Researcher: The target is a PilZ domain-containing protein from Nitrospirota: MEGRKHTRFAVQLPVSFSGDQLSDGGTILNVSAEGCAITSDTVVGVAVYLQLTMQLREREEPVQVDLAAVRWVSKSRFGVEFIKIRPEEGERLKKFVKVLESTT

The starting antibody Fv is: VH: QVQLQESGPGLVKPSETLSLTCTVSGGSVSDSSYFWGWIRQPPGKGLEWIGSIFDPRDINYNPSLKSRVTISVDTSKNQFSLKMNSMTAADTAVYYCARQKFVIIDSYPGTLVFYLDYWGQGTLVTVSS VL: QSALTQPPSVSGAPGQRVAISCTGSSANIRGGKSIHWYQQLPRTAPKLLIYGNSKRPSGVPDRFSGSQSGTSASLVITGLQPEDEADYFCQSNDGSAGGLVFGTGTKVTVL

This is the structural model for those sequences.
């Protein structure tokens, strides 16, 4: 019940994620302005920090999240909260989420 | 230029709790570009990371110490603090606070790394019975 | 069992080249891709010397250089000077808890 302040929208979008000793790709299953759920063949741990590169639109540069924290892991899926995102990247993300809101 | 200064007692009795504070000047503990860390060094020995804090939701602890360590931040005083319970002689060390930077190195997709770009002068804590 | 092993000591005469290795374990830390280095002068706090394997912060002389290959990294000091006599520590991330792992430390002695 408690926990989420913003609706997550179902998607299937490419993502790359990396840390110091971890780099791989996956699929974003849902997204909001504050976080996303990812499925990947690579299993990550809770409290791991990642950089994300999210391909939200085919014809645009990927959106970068400079710091994201893994909050949960379930089998091949994990959820992250976006901790640090540059203002320009954040505005691109917010605009994308608003488009999802209007089409859902 | 950021400066960090440790403060707290230099002598702690066995089984008691150590409490240290790091005062930050020339910068802000709430700066979203940094974590704030505690490191210790037993006399004549190597460095051991204790833990780091970004904010109350994002605190990381050395697993070997996690059960007895609490790190906190006080933004109104521009300070962060270390509490370590159940001190023993093995905990005698110089304790440092430090600023922990996170950066992305290399080109896309890049690599996220953490390192300590500024350190306090350190404070010796002796555990003696 | 430390994840990062360094030789306990190295020595050289003024003007010489010394190298300090920092070796990870594939069983503990795969890759060792990002190694940072700190210099600790006697009775002082550590100071950042190299980050991201080879990058020098402003004010660090270019006679200090770093490199990394596989699970090993190296700090090289050329033109060794008396003021370089210090302890040197490498550092990596453990990745699982956002933590920092330090090497065992190397004392450099200038003869």
């Amino acid at each position: 019940m408690e926990g989420r302040k913003h609706t997550r929208f179902a998607v299937q979008l490419p993502v790359s994620f990396s840390g110091d000793q971890l780099s791989d790709g996956g699929t974003i299953l849902n997204v909001s302005a504050e976080g996303c759920a990812i499925t990947s063949d690579t299993v990550v741990g809770v409290a791991v920090y990642l950089q994300l590169t999210m391909q939200l639109r085919e014809r645009e540069e990927p959106v970068q999240v400079d710091l994201a924290a893994v909050r949960w892991v379930s089998k091949s899926r994990f959820g992250v909260e976006f901790i640090k995102i540059r203002p320009e990247e954040g505005e691109r993300l917010k605009k994308f989420v608003k488009v999802l809101e209007s089409t859902t | 230029q950021v400066q960090l200064q440790e403060s707290g007692p230099g002598l702690v009795k066995p089984s008691e709790t150590l409490s240290l504070t790091c005062t930050v000047s020339g910068g802000s503990v709430s700066d979203s570009s940094y974590f704030w860390g505690w490191i210790r060094q037993p006399p004549g020995k190597g460095l051991e990371w204790i833990g780091s804090i970004f904010d109350p939701r994002d605190i990381n602890y050395n697993p070997s110490l996690k059960s007895r360590v609490t790190i906190s931040v006080d933004t109104s005083k521009n300070q962060f603090s270390l509490k370590m319970n159940s001190m023993t002689a093995a905990d005698t060390a110089v304790y440092y606070c430090a600023r922990q930077k996170f950066v992305i190195i290399d080109s896309y997709p890049g690599t996220l790394v953490f390192y300590l770009d500024y350190w306090g002068q350190g404070t010796l804590v002796t555990v003696s019975s | 069992q430390s994840a990062l092993t360094q030789p306990p000591s190295v020595s050289g005469a003024p003007g010489q080249r010394v190298a300090i290795s920092c070796t990870g374990s594939s069983a503990n830390i795969r890759g060792g891709k990002s190694i940072h280095w700190y210099q600790q002068l006697p009775r002082t706090a550590p100071k950042l010397l190299i980050y991201g394997n080879s990058k020098r912060p402003s004010g660090v002389p270019d006679r200090f250089s770093g490199s990394q290959s596989g699970t090993s990294a190296s700090l090289v000091i050329t033109g060794l000077q008396p003021e370089d006599e210090a302890d040197y520590f490498c550092q990596s991330n453990d990745g699982s808890a956002g933590g920092l792992v330090f090497g065992t430390g190397t004392k450099v002695t200038v003869l």

All structures and effects discussed here are computed predictions, not measurements, and real binding may differ.

The first trial is H:I104P/H:P109L, with each chain numbered sequentially, H: marking heavy, L: light, and target residues unprefixed. What happens?

Modeller: In CDR-H3, H:Ile104 rests against the target's Gln51, while H:Pro109 grazes Ser18, Ser23 and Gln51. The pair ranks lower than the start, which remains the running best. The new proline hardly reaches Gln51 and the leucine adds nothing. H:Ser32 also loses its hydrogen bond to Lys84, and H:Leu112 its contact with Leu67, so relocating a proline may reshape the loop.

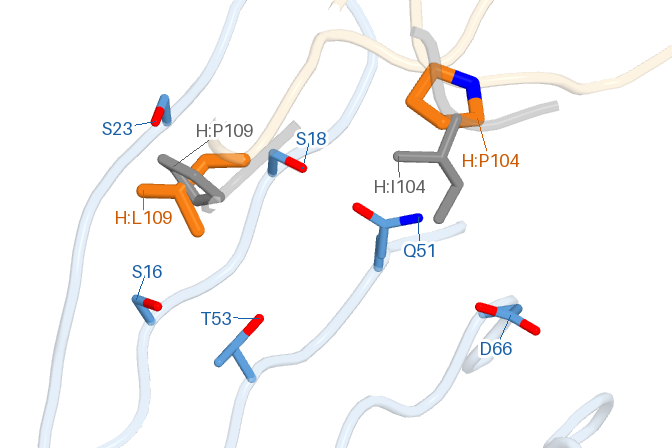
H:I104P/H:P109L near Ser18, Ser23 and Gln51, with old side chains gray, new ones orange and target residues blue. In every panel, a dashed line is a polar contact in that particular model; some don't hold up in repeat predictions, and the text doesn't count them.

Researcher: What about H:D58K/H:I104F/H:L112F/H:V113T?

Modeller: H:Asp58 hydrogen-bonds to Tyr49 and forms a salt bridge with Arg71. H:Leu112 nestles among Gly19, Tyr49, Leu50 and Leu67, bonding backbone to backbone with Asp20. H:Ile104 meets Gln51, and H:Val113 skims Asp20. The set is predicted to be strongly damaging, leaving no reliable binding arrangement. Lysine may repel Arg71, or the phenylalanines may crowd the interface.

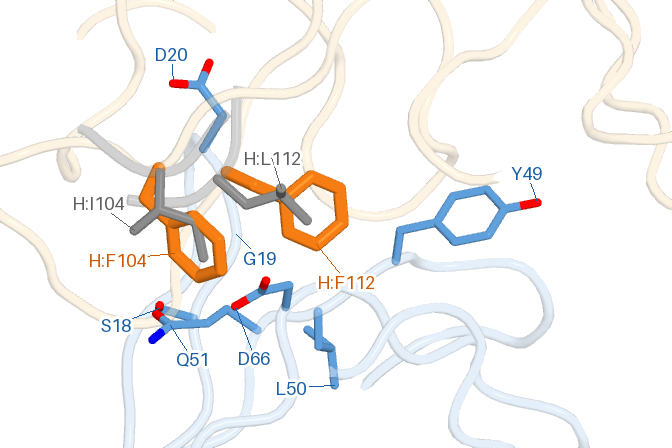
H:I104F/H:L112F overlaid on the earlier pose, near Tyr49, Leu50 and Gln51.

Researcher: And H:F54L/H:P109L/H:T111I/H:L112I?

Modeller: H:Phe54 in CDR-H2 leans on Ile83 and H:Thr111 on Asp20, while H:Pro109 is peripheral and H:Leu112 covers the Tyr49 patch. This trial ranks far lower, and the antibody's placement becomes uncertain. Isoleucine branches closer to the backbone than leucine and might fit that patch poorly, but no replacement is isolated.

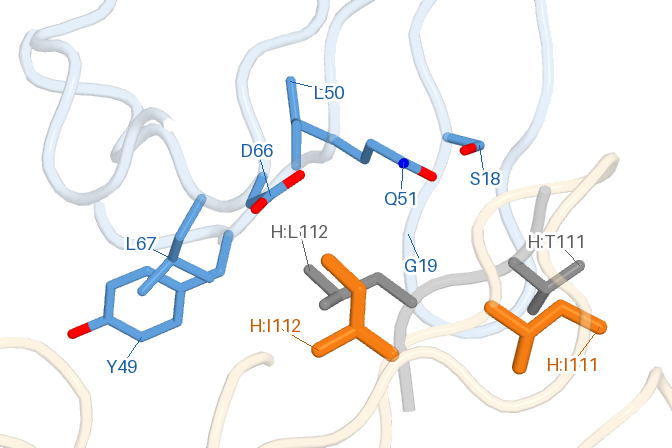
H:T111I/H:L112I beside Gly19, Tyr49 and Leu67.

Researcher: How does H:Y108T/H:V113Q fare?

Modeller: Both sit in CDR-H3, where H:Tyr108 brushes Ser16 and Gln64, and H:Val113 brushes Asp20. The variant ranks far lower, with no dependable complex. Such faint contacts do not explain that, though these residues may support the loop's shape.

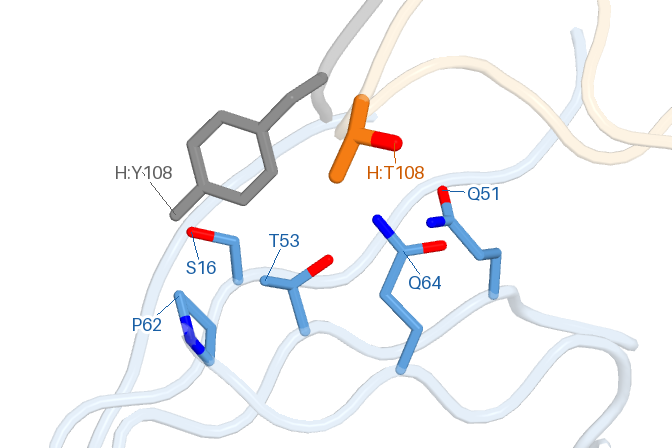
H:Y108T overlaid on the earlier pose, near Ser16, Thr53 and Gln64.

Researcher: What comes of H:L112F/L:R30T/L:N93D/L:A97G?

Modeller: H:Leu112 sits against Tyr49 and its neighbours. In CDR-L3, L:Asn93 lies against Asp20 and L:Ala97 just reaches Ala47, while L:Arg30 in CDR-L1 has no stable contact. Severe damage is predicted, and the new contacts cannot be trusted. An aspartate beside Asp20 could add repulsion to any crowding from phenylalanine.

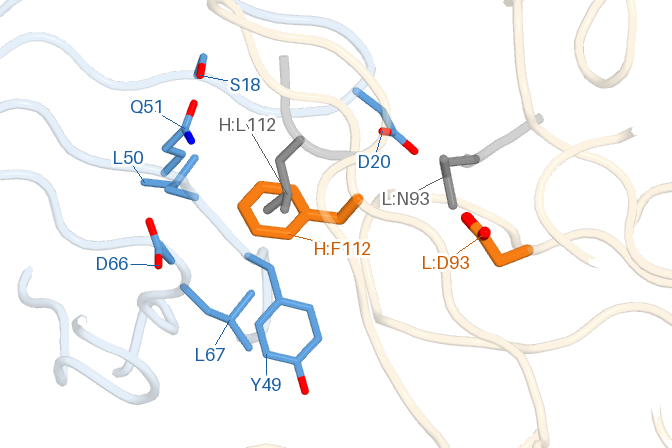
H:L112F/L:N93D near Asp20, Tyr49 and Leu67.

Researcher: Next is H:R57E/H:N60M/H:F102M/L:S96Y.

Modeller: H:Arg57 pairs with Glu81, close to the like-charged Arg71, and H:Phe102 presses on Leu67 and Lys84. H:Asn60 grazes Tyr49, as L:Ser96 does Ala47 and Val48. The combination ranks far lower and finds no convincing placement. Glutamate facing Glu81 and the loss of aromatic packing are both plausible causes.

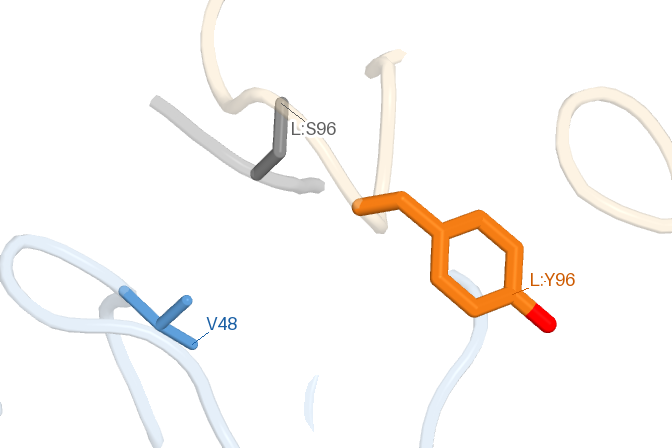
L:S96Y overlaid on the earlier pose, beside Val48.

Researcher: What does H:L112G/L:I29V/L:S34D/L:S96R do?

Modeller: Beyond H:Leu112 on its hydrophobic patch, contacts are slight: L:Ser34 skims Asp20, L:Ser96 skims Ala47 and Val48, and L:Ile29 has no steady partner. This is predicted to be highly damaging, so the start remains the running best. The binding geometry is unresolved, but glycine removes the leucine's packing surface, and the aspartate may repel Asp20.

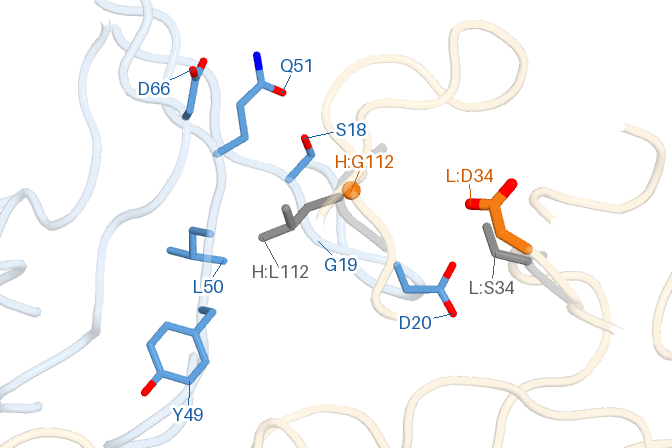
H:L112G/L:S34D overlaid on the earlier pose, near Gly19, Asp20 and Tyr49.

Researcher: And L:S34T/L:N93R?

Modeller: Both face Asp20, L:Ser34 loosely and L:Asn93 closely. The pair ranks higher and becomes the running best. L:Arg93 stays against Asp20 and adds a hydrogen bond to the Tyr49 backbone, while L:Thr34 brushes Asp20 and Gln21. A long, positive side chain probably suits this acidic spot, although the threonine may contribute.

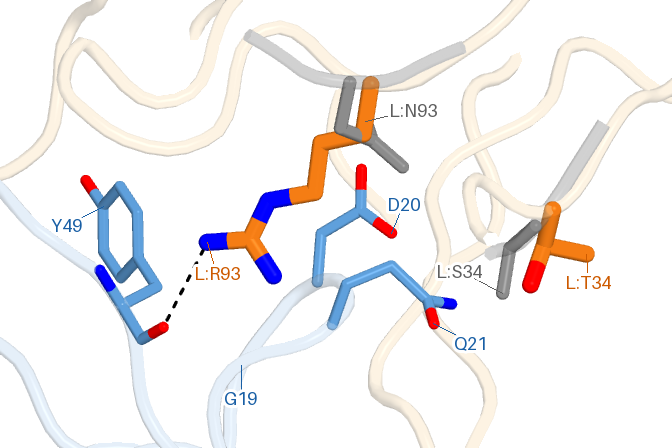
L:S34T/L:N93R near Asp20, Gln21 and Tyr49.

Researcher: From there, what about H:I104A/H:L112F?

Modeller: H:Ile104 still meets Gln51, and H:Leu112 contacts Tyr49, Leu50 and Leu67. The result ranks far lower than the running best, without a trustworthy pose. Every variant replacing H:Leu112 fares similarly, suggesting a close fit for leucine, though other replacements always accompany the change.

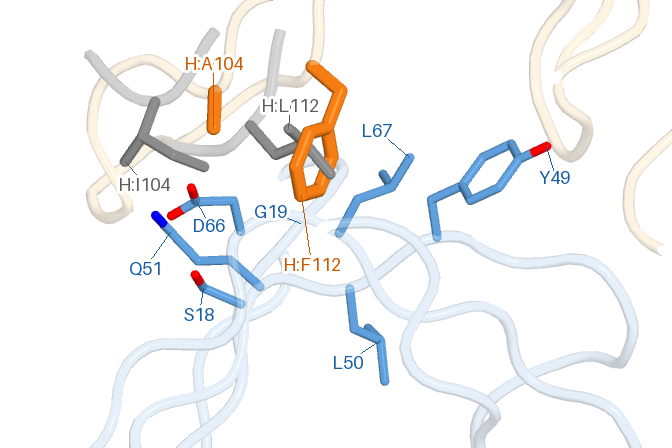
H:I104A/H:L112F beside Tyr49, Gln51 and Leu67.

Researcher: How about H:Y108H/L:G32T?

Modeller: H:Tyr108 now rests on Thr53, and L:Gly32 in CDR-L1 grazes Gln21. The pair is predicted to be tolerated, ranking about level, and is not carried forward. The histidine has no lasting contact and the threonine only skims Asp20 and Gln21, so the Thr53 contact seems dispensable.

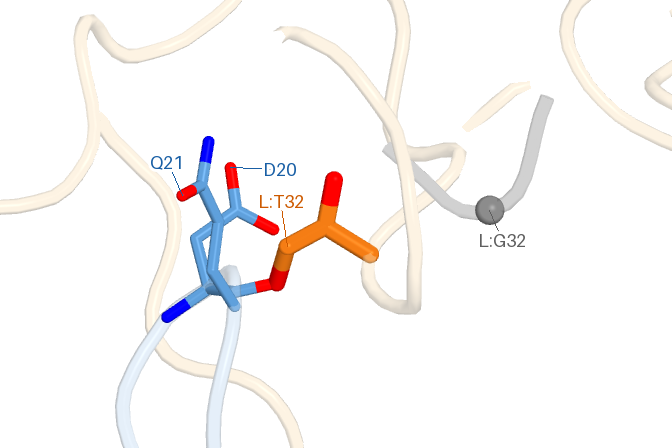
L:G32T near Asp20 and Gln21, with the old binder overlaid on the new pose.

Researcher: What happens with H:S33D/H:D58H?

Modeller: H:Ser33 in CDR-H1 just reaches Lys84. H:Asp58 touches and hydrogen-bonds to Tyr49, and pairs with Arg71. The trial is predicted to be advantageous, and both replacements are kept. H:Asp33 forms a salt bridge with Lys84, while H:His58 switches to bonding with Glu81 and resting on Ile83. Elsewhere, H:Arg57 no longer sits close to Arg71, and several backbone hydrogen bonds rearrange. Better charge matching probably helps, but the two effects cannot be separated.

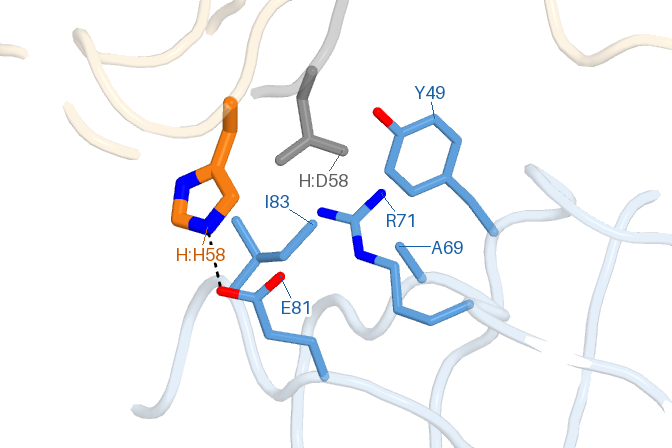
H:D58H among Tyr49, Arg71, Glu81 and Ile83.

Researcher: And H:R57K/H:I104T?

Modeller: H:Arg57 holds its salt bridge to Glu81, and H:Ile104 lies against Gln51. This variant ranks higher and takes over as the running best. The lysine makes no steady contact, but H:Thr104 hydrogen-bonds to Gln51. A small hydroxyl side chain may suit that amide, and the salt bridge appears unnecessary here.

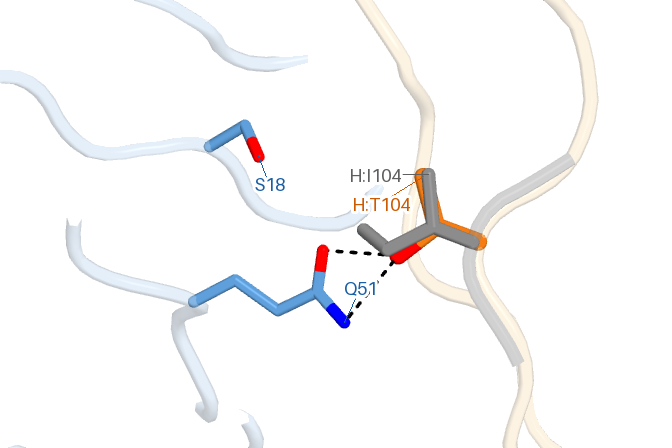
H:I104T near Ser18 and Gln51.

Researcher: What about H:S32D/H:F54L/H:H58Q/L:S96N?

Modeller: H:Ser32 touches Lys84 and bonds to it through the binder's backbone. H:Phe54 and H:His58 lean on Ile83, the histidine also bonding to Glu81, and L:Ser96 grazes Ala47. The set is predicted to be advantageous and is carried forward.

H:Asp32 adds a salt bridge to Lys84, and H:Gln58 hydrogen-bonds to Arg71 while staying against Ile83. L:Asn96 settles against Leu22 and Val48, bonds to the Asp20 backbone and pairs its own backbone with that of Tyr49. Together these gains seem to outweigh looser packing by H:Leu54 and some lost hydrogen bonds, including that from H:Thr104 to Gln51.

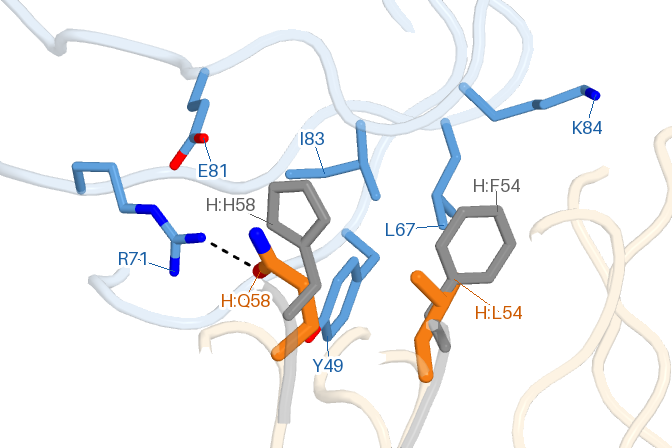
H:F54L/H:H58Q near Leu67, Arg71, Glu81 and Ile83.

Researcher: How does L:G32Y/L:N96L fare?

Modeller: The L:Gly32 backbone now bonds to Gln21, and L:Asn96 links Asp20, Leu22, Val48 and Tyr49. The pair ranks far lower and is dropped. Leucine touches Gly19 and Val48 and retains the Tyr49 backbone pairing, but loses the Asp20 bond. Tyrosine merely brushes Asp20, and L:Lys33 also loses its bond to that residue's backbone. Disruption of this polar network is the likely cause, despite new bonds to Gln21 elsewhere.

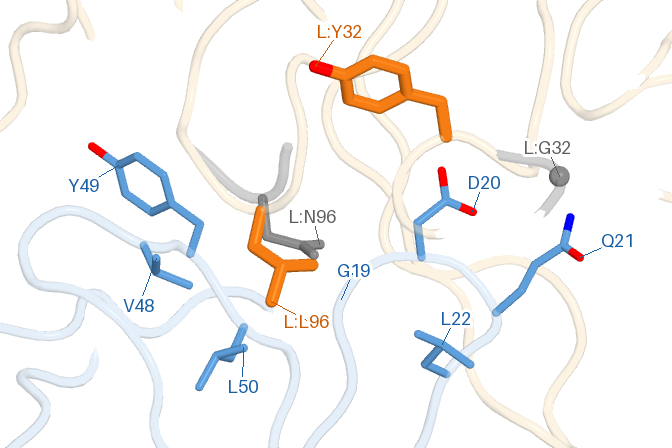
L:G32Y/L:N96L near Asp20, Gln21, Val48 and Tyr49.

Researcher: Which design is best overall?

Modeller: It carries H:S32D/H:S33D/H:F54L/H:R57K/H:D58Q/H:I104T and L:S34T/L:N93R/L:S96N, ranks far higher than the start, and has a confidently predicted interface.

Its sequence is: VH: QVQLQESGPGLVKPSETLSLTCTVSGGSVSDDDYFWGWIRQPPGKGLEWIGSILDPKQINYNPSLKSRVTISVDTSKNQFSLKMNSMTAADTAVYYCARQKFVTIDSYPGTLVFYLDYWGQGTLVTVSS VL: QSALTQPPSVSGAPGQRVAISCTGSSANIRGGKTIHWYQQLPRTAPKLLIYGNSKRPSGVPDRFSGSQSGTSASLVITGLQPEDEADYFCQSRDGNAGGLVFGTGTKVTVL

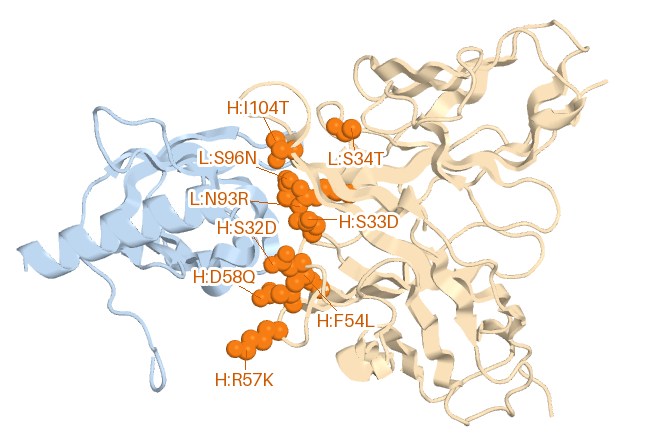
The final complex, with the target pale blue, the binder pale orange and side chains differing from the start as orange spheres.

Researcher: What does this target want from a binder?

Modeller: The predictions favor a hydrophobic centre, with H:Leu112, H:Phe35 and H:Phe114 covering Tyr49 and Leu67, and H:Phe102 against Leu67 and Lys84. Around it, they favor acidic H:Asp32 and H:Asp33 facing Lys84, and a neutral hydrogen-bonding residue such as H:Gln58 near Arg71. On the light chain, polar L:Thr34, L:Arg93 and L:Asn96 engage Asp20 or the Tyr49 backbone.

Because replacements come in groups, the cautions are inferences. The predictions argue against changing H:Leu112, relocating the CDR-H3 proline, placing like charges beside Asp20, Arg71 or Glu81, and putting bulky hydrophobic side chains into the light chain's polar network around Asp20.